# Editing a nanobody against Cas1

The target is CRISPR-associated protein Cas1 from Bacteroidales.

Target sequence: MLKRALFFSTPFCLSLRDNQLVIATKEAPNLRKSVPIEDIGVVVLEHQQTTVTLPLLNALSDRNVAVAFATATGCPTPC

Starting nanobody, numbered sequentially along the chain: QVQLVESGGGLVQAGGSLRLSCAASGITLSGDQNGWYRQAPGKERELVAGINPDDGSTYYADSVKGRFTISRDNAKNTVYLQMNSLKPEDTAVYYCAALDADGYNGLYWGQGTQVTVSS

Structure prediction before any mutation:
């Protein structure tokens, strides 16, 4: 059964709170969204400036959430 | 495609009021955090007001507390900023912002609407 796939193609700050993946940006740190980790099957990190906390990585690993790395094509850094 | 379109800006005398609107398409605002930011000439963009989908709580910058009110009309997929007791210091371009991680993975901004408060 397929769970949600979350793609982070722009710079985000990803962290853990209350068993939730917390999604924020550097440009608007007080504007954030939470996603329950149990709803997530895969997280795709597409931007090298995206940050993740170790507690988040541990929580994803504990629930067998796949973490994949991809790079944006055709866009010279720093986009 | 996600679009945020601001309206309601203009020129107003100090002490006056304006109501800004942000109409969204391509996302449902009630499912995401929404905010109003502003940028005055020579200054960095700053958060003015925000509204959370989870608990419905609002927050305001100290400089606007008691004067500005953020609200959302889910039926129109529109977020508003009611600005009362306007001061010349409120002069700025006001931007609507929304964060969406599902399917779009981005921070979305509107084009901005100019608010000018004359003394």
């Amino acid at each position: 059964m397929l769970k949600r796939a979350l793609f982070f193609s722009t710079p985000f700050c990803l962290s853990l709170r209350d068993n939730q993946l917390v999604i924020a940006t550097k440009e608007a740190p007080n504007l954030r969204k939470s996603v329950p980790i149990e709803d997530i099957g895969v997280v795709v990190l597409e931007h090298q400036q995206t940050t993740v906390t170790l507690p988040l990585l541990n929580a994803l690993s504990d629930r067998n959430v796949a973490v994949a790395f991809a790079t944006a094509t055709g866009c010279p850094t720093p986009c | 495609q996600v679009q945020l379109v601001e309206s309601g800006g203009g020129l107003v005398q100090a002490g006056g009021s304006l109501r800004l609107s942000c109409a969204a398409s391509g996302i449902t605002l009630s499912g995401d955090q929404n905010g109003w930011y502003r940028q005055a000439p020579g200054k960095e963009r700053e958060l003015v007001a925000g509204i959370n989908p989870d608990d419905g709580s609002t927050y305001y910058a100290d400089s606007v507390k008691g004067r500005f009110t953020i609200s959302r009309d889910n039926a129109k997929n529109t977020v508003y900023l009611q600005m009362n007791s306007l001061k010349p210091e409120d002069t700025a371009v006001y931007y609507c912002a929304a964060l969406d991680a599902d399917g779009y993975n981005g921070l979305y901004w509107g084009q901005g609407t100019q608010v000018t408060v004359s003394s």

All structures and binding outcomes here are computed predictions, and none is an experimental measurement.

## Round 1: D32Y

D32Y, in the binder's CDR1, ranks worse than the starting sequence and is dropped. It swaps a small acidic side chain for a large aromatic one. Neither version settles into a reliable pose on the target, so there are no contacts to explain the difference.

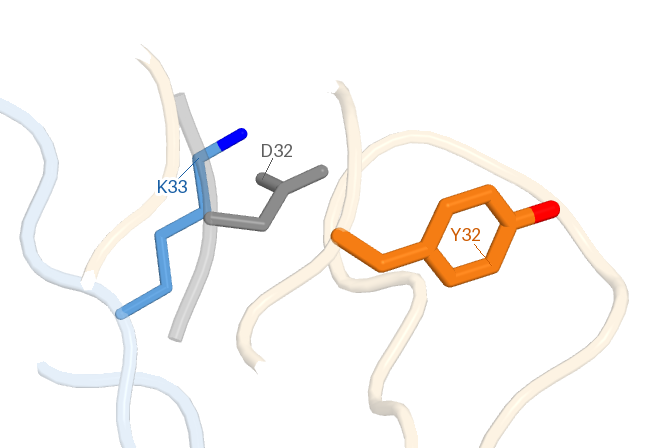
D32Y near the target's Lys33, with the old side chain in gray, the new one in orange and the target's residue in blue. In every panel, a dashed line is a polar contact in that particular model; the text follows the consensus of the predictions, so the two can differ.

## Round 2: D32R

D32R also scores below the starting sequence, which remains the parent sequence. This edit reverses the charge and lengthens the side chain. The binder's placement is still uncertain, so the loss cannot be traced to any particular repulsion or clash.

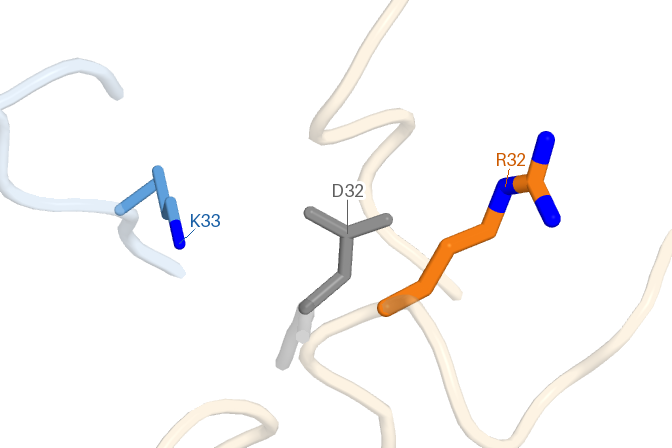
D32R, shown with the target's Lys33.

## Round 3: N105P

N105P, in CDR3, is predicted to improve binding and is carried forward. With Asn105 there is no dependable pose, whereas Pro105 rests against the target's Phe7, Phe8 and Phe12. Proline's nonpolar ring suits aromatic surfaces, and it also restricts the backbone. Either property could help the loop settle on this hydrophobic patch.

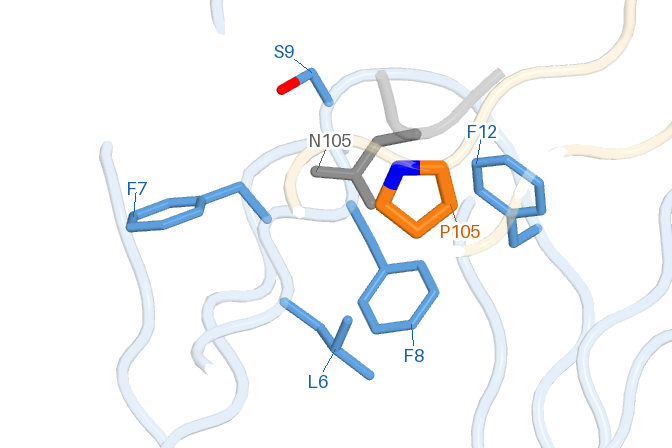
N105P beside the target's Leu6, Phe7, Phe8, Ser9 and Phe12.

## Round 4: D54F

D54F, in CDR2, ranks about level with the parent sequence and is not kept. The binder's Asp54 makes no consistent contact with the target. Phe54 reaches the target's Ser34, and the binder's Asp32 now lies against the target's Lys33. A small polar serine offers a phenyl ring little hydrophobic surface, which may be why the added contact brings no benefit.

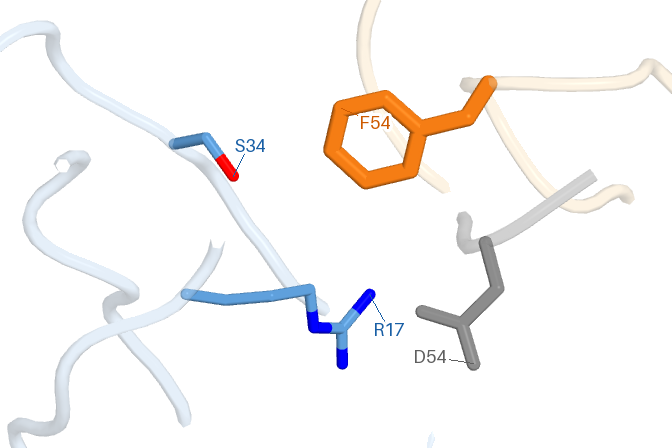
D54F with the target's Arg17 and Ser34, the old binder laid onto the new pose.

## Round 5: Y104P

With Y104P in CDR3, the modelled interaction gets much stronger, and this variant becomes the parent sequence. The binder's Tyr104 lies against the target's Phe7, while Pro104 has no lasting contact of its own. The binder's Gly103 also gives up a backbone-to-backbone hydrogen bond with Phe7.

The gains are in the neighboring residues. The backbones of the binder's Asp102 and Gly103 now hydrogen-bond to the target's Arg4, and Asp102 forms a salt bridge with the target's Lys33. The likely explanation is that proline favors a loop shape that presents these groups to the two basic residues. A residue can matter a great deal without touching the target.

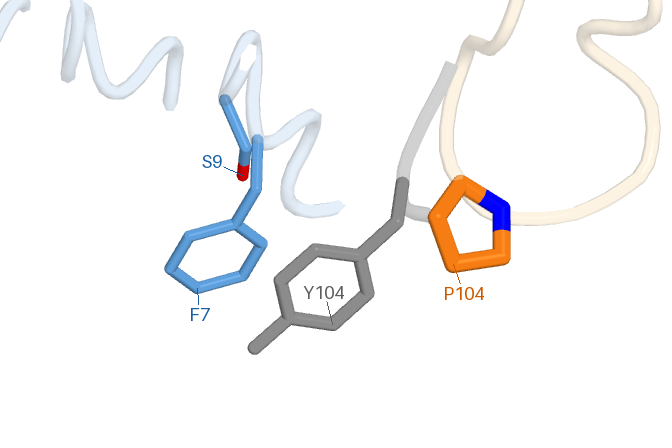
Y104P near the target's Phe7 and Ser9.

## Round 6: G103M

G103M ranks far worse than the parent sequence and is discarded. The binder's Gly103 hydrogen-bonds through its backbone to the target's Arg4, but Met103 only grazes Arg4, Ala5 and Leu6. Next door, the binder's Asp102 loses both its backbone bond to Arg4 and its salt bridge with the target's Lys33. Glycine can adopt backbone angles that are costly for other residues, so this stretch of CDR3 may need that freedom, or simply have no room for a side chain.

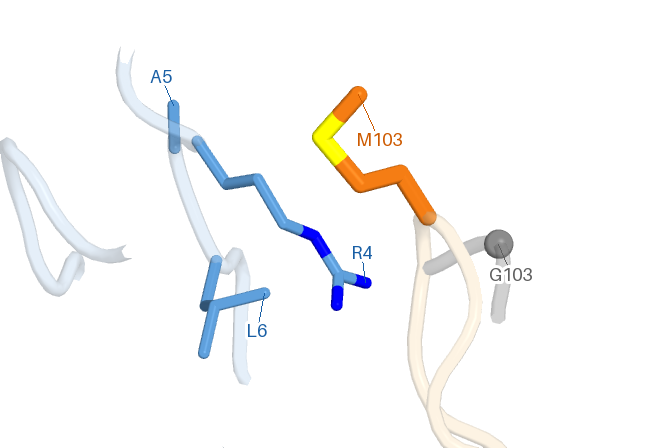
G103M alongside the target's Arg4, Ala5 and Leu6.

## Round 7: Y59D

Y59D, in CDR2, leaves predicted binding essentially unchanged, and the parent sequence keeps its tyrosine. The binder's Tyr59 leans on the target's Asn30 and hydrogen-bonds to its backbone, while the shorter Asp59 hardly reaches it. Since losing these contacts costs so little, they are probably peripheral.

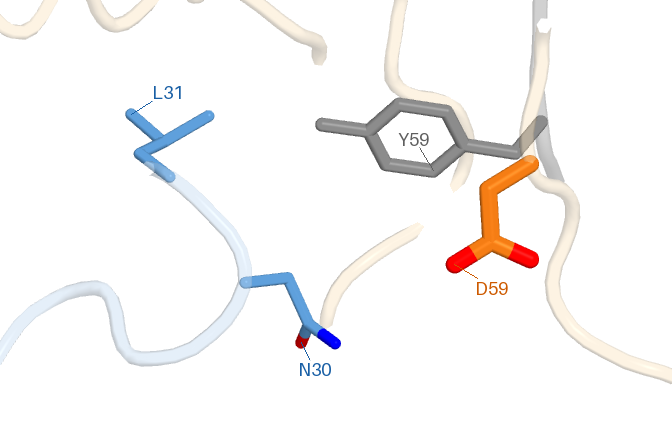
Y59D next to the target's Asn30 and Leu31.

## Round 8: D102L

D102L, in CDR3, is predicted to impair binding and is not adopted. The binder's Leu102 keeps the backbone hydrogen bond to the target's Arg4, but it cannot form the salt bridge that Asp102 makes with the target's Lys33. The two side chains are of similar size, which points to the lost negative charge as the cause.

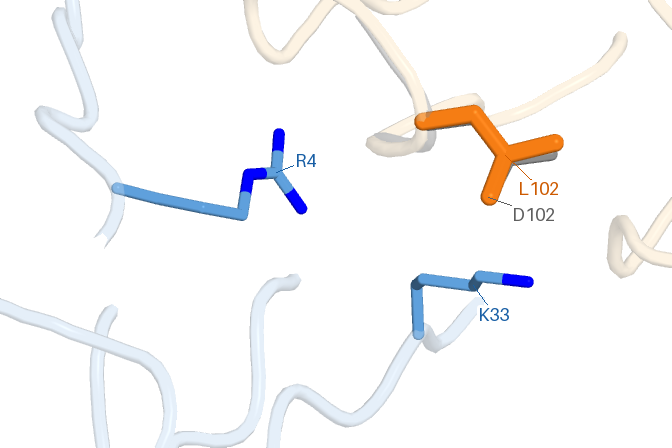
D102L with the target's Arg4 and Lys33.

## Round 9: D102W

D102W likewise scores below the parent sequence, so Asp102 stays. The binder's Trp102 retains the backbone bond to the target's Arg4 and spreads over Arg4, Leu6, Val35 and Asp39, but the salt bridge with the target's Lys33 is gone. The binder's Ala101 and Gly103 lose their backbone bonds to Arg4, and its Pro105 trades contact with the target's Ile23 for Phe7. Broader packing apparently does not repay the loss of these polar interactions.

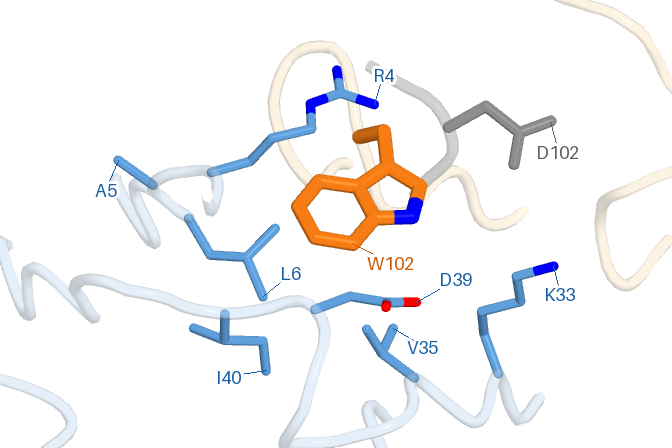
D102W among the target's Arg4, Ala5, Leu6, Lys33, Val35, Asp39 and Ile40.

## Round 10: D32A

D32A, in CDR1, ranks better and joins the parent sequence. The binder's Asp32 only brushes the target's Lys33, and Ala32 makes no regular contact at all, so the contacts do not account for the gain. A small neutral residue may simply suit this loop. That would fit the tyrosine and arginine results, although those come from an earlier sequence with an uncertain pose.

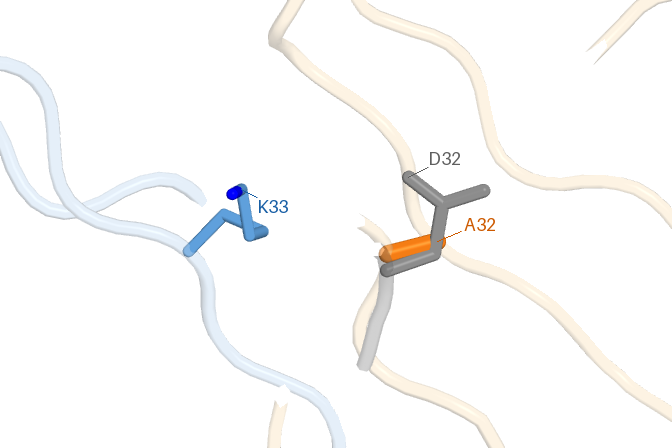
D32A near the target's Lys33.

## Round 11: Q33S

Q33S, also in CDR1, is predicted to stabilize the complex and is retained. The binder's Gln33 lies against the target's Leu31 and Arg32. Ser33 keeps the Leu31 contact and hydrogen-bonds to the backbone of Arg32, while the binder's Pro105 slips away from the target's Ile23. Serine holds its hydroxyl close to its own main chain, which plausibly suits a close approach to the target's backbone.

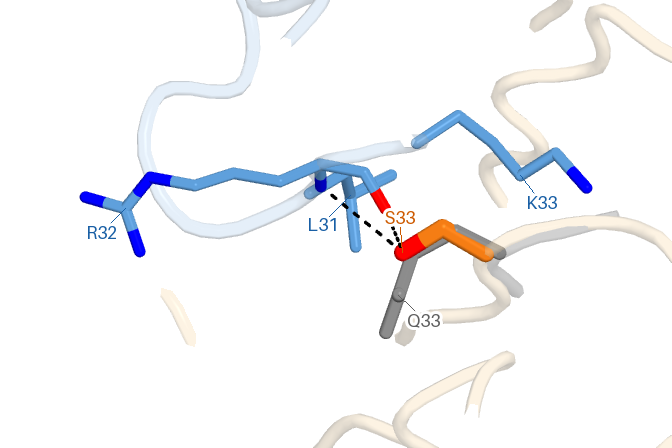
Q33S beside the target's Leu31, Arg32 and Lys33.

## Round 12: S33I

The modelled interaction gets much weaker with S33I, and the edit is rejected. In place of Ser33's contact with the target's Leu31 and its bond to the Arg32 backbone, there is no longer a trustworthy pose at all. Size alone is an unlikely reason, since the longer glutamine allows a pose. Isoleucine's branching close to the backbone, or its lack of a polar group, may be the problem.

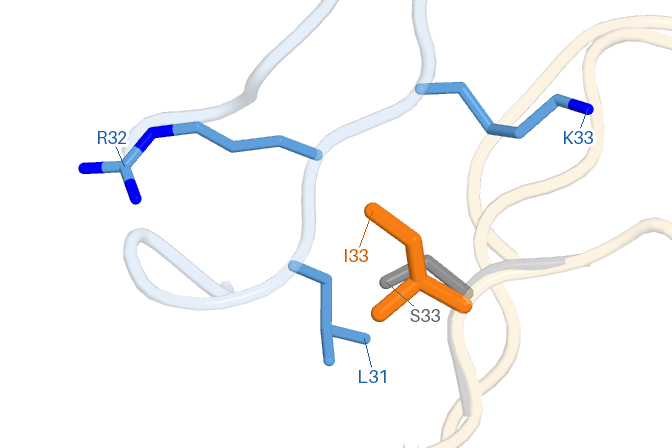
S33I with the target's Leu31, Arg32 and Lys33, the variant laid onto the earlier design's pose.

## Round 13: P105D

P105D, in CDR3, scores far below the parent sequence and is dropped. The binder's Pro105 by now nestles against the target's Leu6, Phe8 and Phe12, whereas Asp105 only skims Phe7, Phe8, Thr10 and Phe12. The binder's Asp102 exchanges its backbone bond to the target's Arg4 for a salt bridge with it, and the framework residue Tyr37 loses its hydrogen bonds to the target's Asn30. A carboxylate is a poor partner for a hydrophobic patch, and the disturbance seems to spread well beyond CDR3.

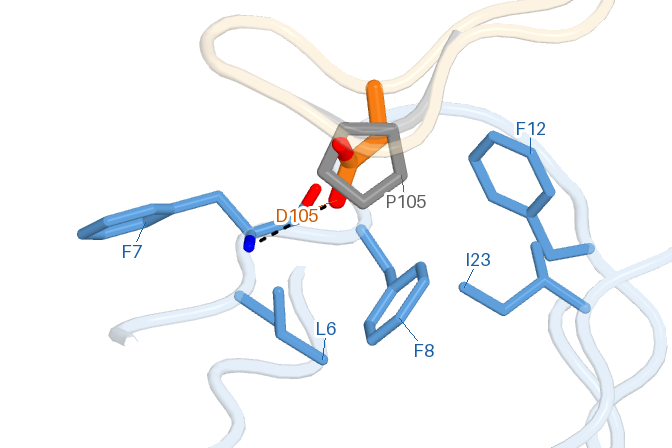
P105D with the target's Leu6, Phe7, Phe8, Phe12 and Ile23.

## Round 14: P105A

P105A ranks worse, so the parent sequence keeps proline. The binder's Ala105 still touches the target's Phe8 and Phe12 but no longer packs against Leu6. It has the backbone NH that proline lacks, and it makes a backbone-to-backbone hydrogen bond with the target's Phe7. However, the binder's Asp102 and Gly103 lose their backbone bonds to the target's Arg4, which again forms a salt bridge with Asp102. This suggests that proline helps hold the loop's shape as well as supplying nonpolar surface.

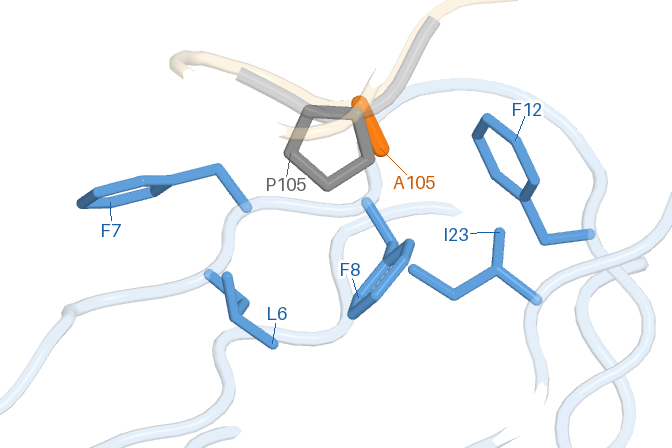
P105A with the target's Leu6, Phe7, Phe8, Phe12 and Ile23.

## Round 15: P105R

P105R is predicted to destabilize the complex severely and is set aside. The binder's Arg105 touches the target's Phe8 and hydrogen-bonds to the Phe7 backbone, but it gives up proline's packing with Leu6 and Phe12. It also brings a positive charge close to the target's Arg4, which probably adds repulsion. The binder's Asp102 and Gly103 lose their backbone bonds to Arg4 despite a new Asp102 salt bridge there, and its Leu99 leaves the target's Ile23.

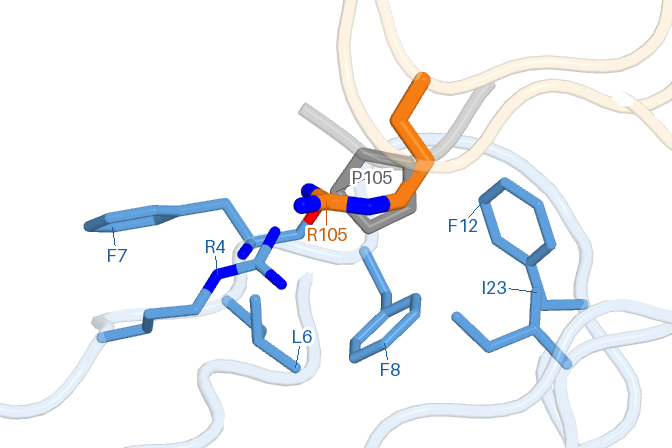
P105R with the target's Arg4, Leu6, Phe7, Phe8, Phe12 and Ile23.

## Round 16: P105F

P105F ranks far below the parent sequence and is not kept. The binder's Phe105 contacts the target's Phe8, Phe12 and Ile23 but not Leu6, and the binder's Leu99 loses its own contact with Ile23. Once more, the binder's Asp102 gains a salt bridge with the target's Arg4 while the Asp102 and Gly103 backbone bonds disappear. Hydrophobicity alone seems insufficient here. Alanine, the smallest replacement, does the least predicted harm, suggesting that the site favors a compact residue.

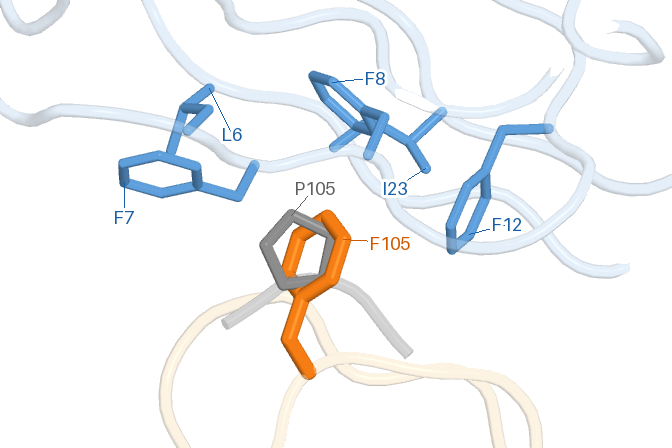
P105F with the target's Leu6, Phe7, Phe8, Phe12 and Ile23.

## Round 17: G106K

G106K, in CDR3, scores about the same as the parent sequence and is not carried forward. Glycine and lysine alike make only glancing contact with the target's Phe12. The binder's Ser33 gains contact with the target's Lys33, and its Pro105 with the target's Ile23, without a net benefit. The lysine side chain probably points mostly into solvent.

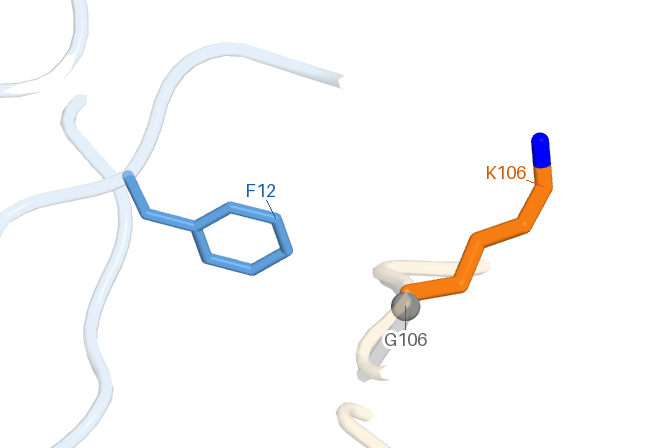
G106K near the target's Phe12.

## The resulting design

The best design overall is the one from round 11, carrying D32A, Q33S, Y104P and P105 from the N105P edit. It ranks far better than the starting nanobody, and its interface is predicted with confidence.

Final sequence: QVQLVESGGGLVQAGGSLRLSCAASGITLSGASNGWYRQAPGKERELVAGINPDDGSTYYADSVKGRFTISRDNAKNTVYLQMNSLKPEDTAVYYCAALDADGPPGLYWGQGTQVTVSS

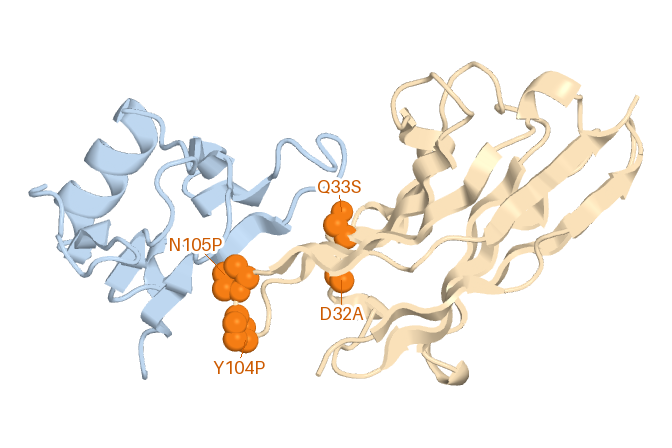
The whole final complex, with the target in pale blue, the binder in pale orange and the side chains that differ from the start as orange spheres.

## What this target wants from a binder

The predictions favor a CDR3 shaped to meet a basic site and a hydrophobic patch together. The backbones of the binder's Ala101, Asp102 and Gly103 hydrogen-bond to the target's Arg4, and Asp102 pairs with the target's Lys33. That arrangement does best with aspartate at 102, glycine at 103 and proline at 104. At binder position 105, proline outranks every alternative tried against the target's Leu6, Phe8 and Phe12.

In CDR1, the predictions favor small side chains: alanine at 32, and serine at 33 to bond with the backbone of the target's Arg32.

The rest of the modelled interface covers the target's stretch from Ile23 to Lys33, mainly through nonpolar and aromatic side chains. The binder's Leu99 touches Ile23 and Leu31 through Lys33, its Leu107 and Trp109 lie over Glu27 and Ala28, and its Tyr37 and Leu47 meet Asn30. Its Gly31 and Pro53 flank the target's Lys33. None of these binder residues is edited, so their individual importance is untested. Binder positions 54, 59 and 106 each tolerate the substitution tried, with no predicted gain.

The predictions argue against hydrophobic replacements for the binder's Asp102, a bulky side chain at 103, charge or bulk at 105, and isoleucine at 33. They also caution against trading away the CDR3 backbone bonds to the target's Arg4, since every variant that loses any of them ranks worse, even when it gains packing or a salt bridge.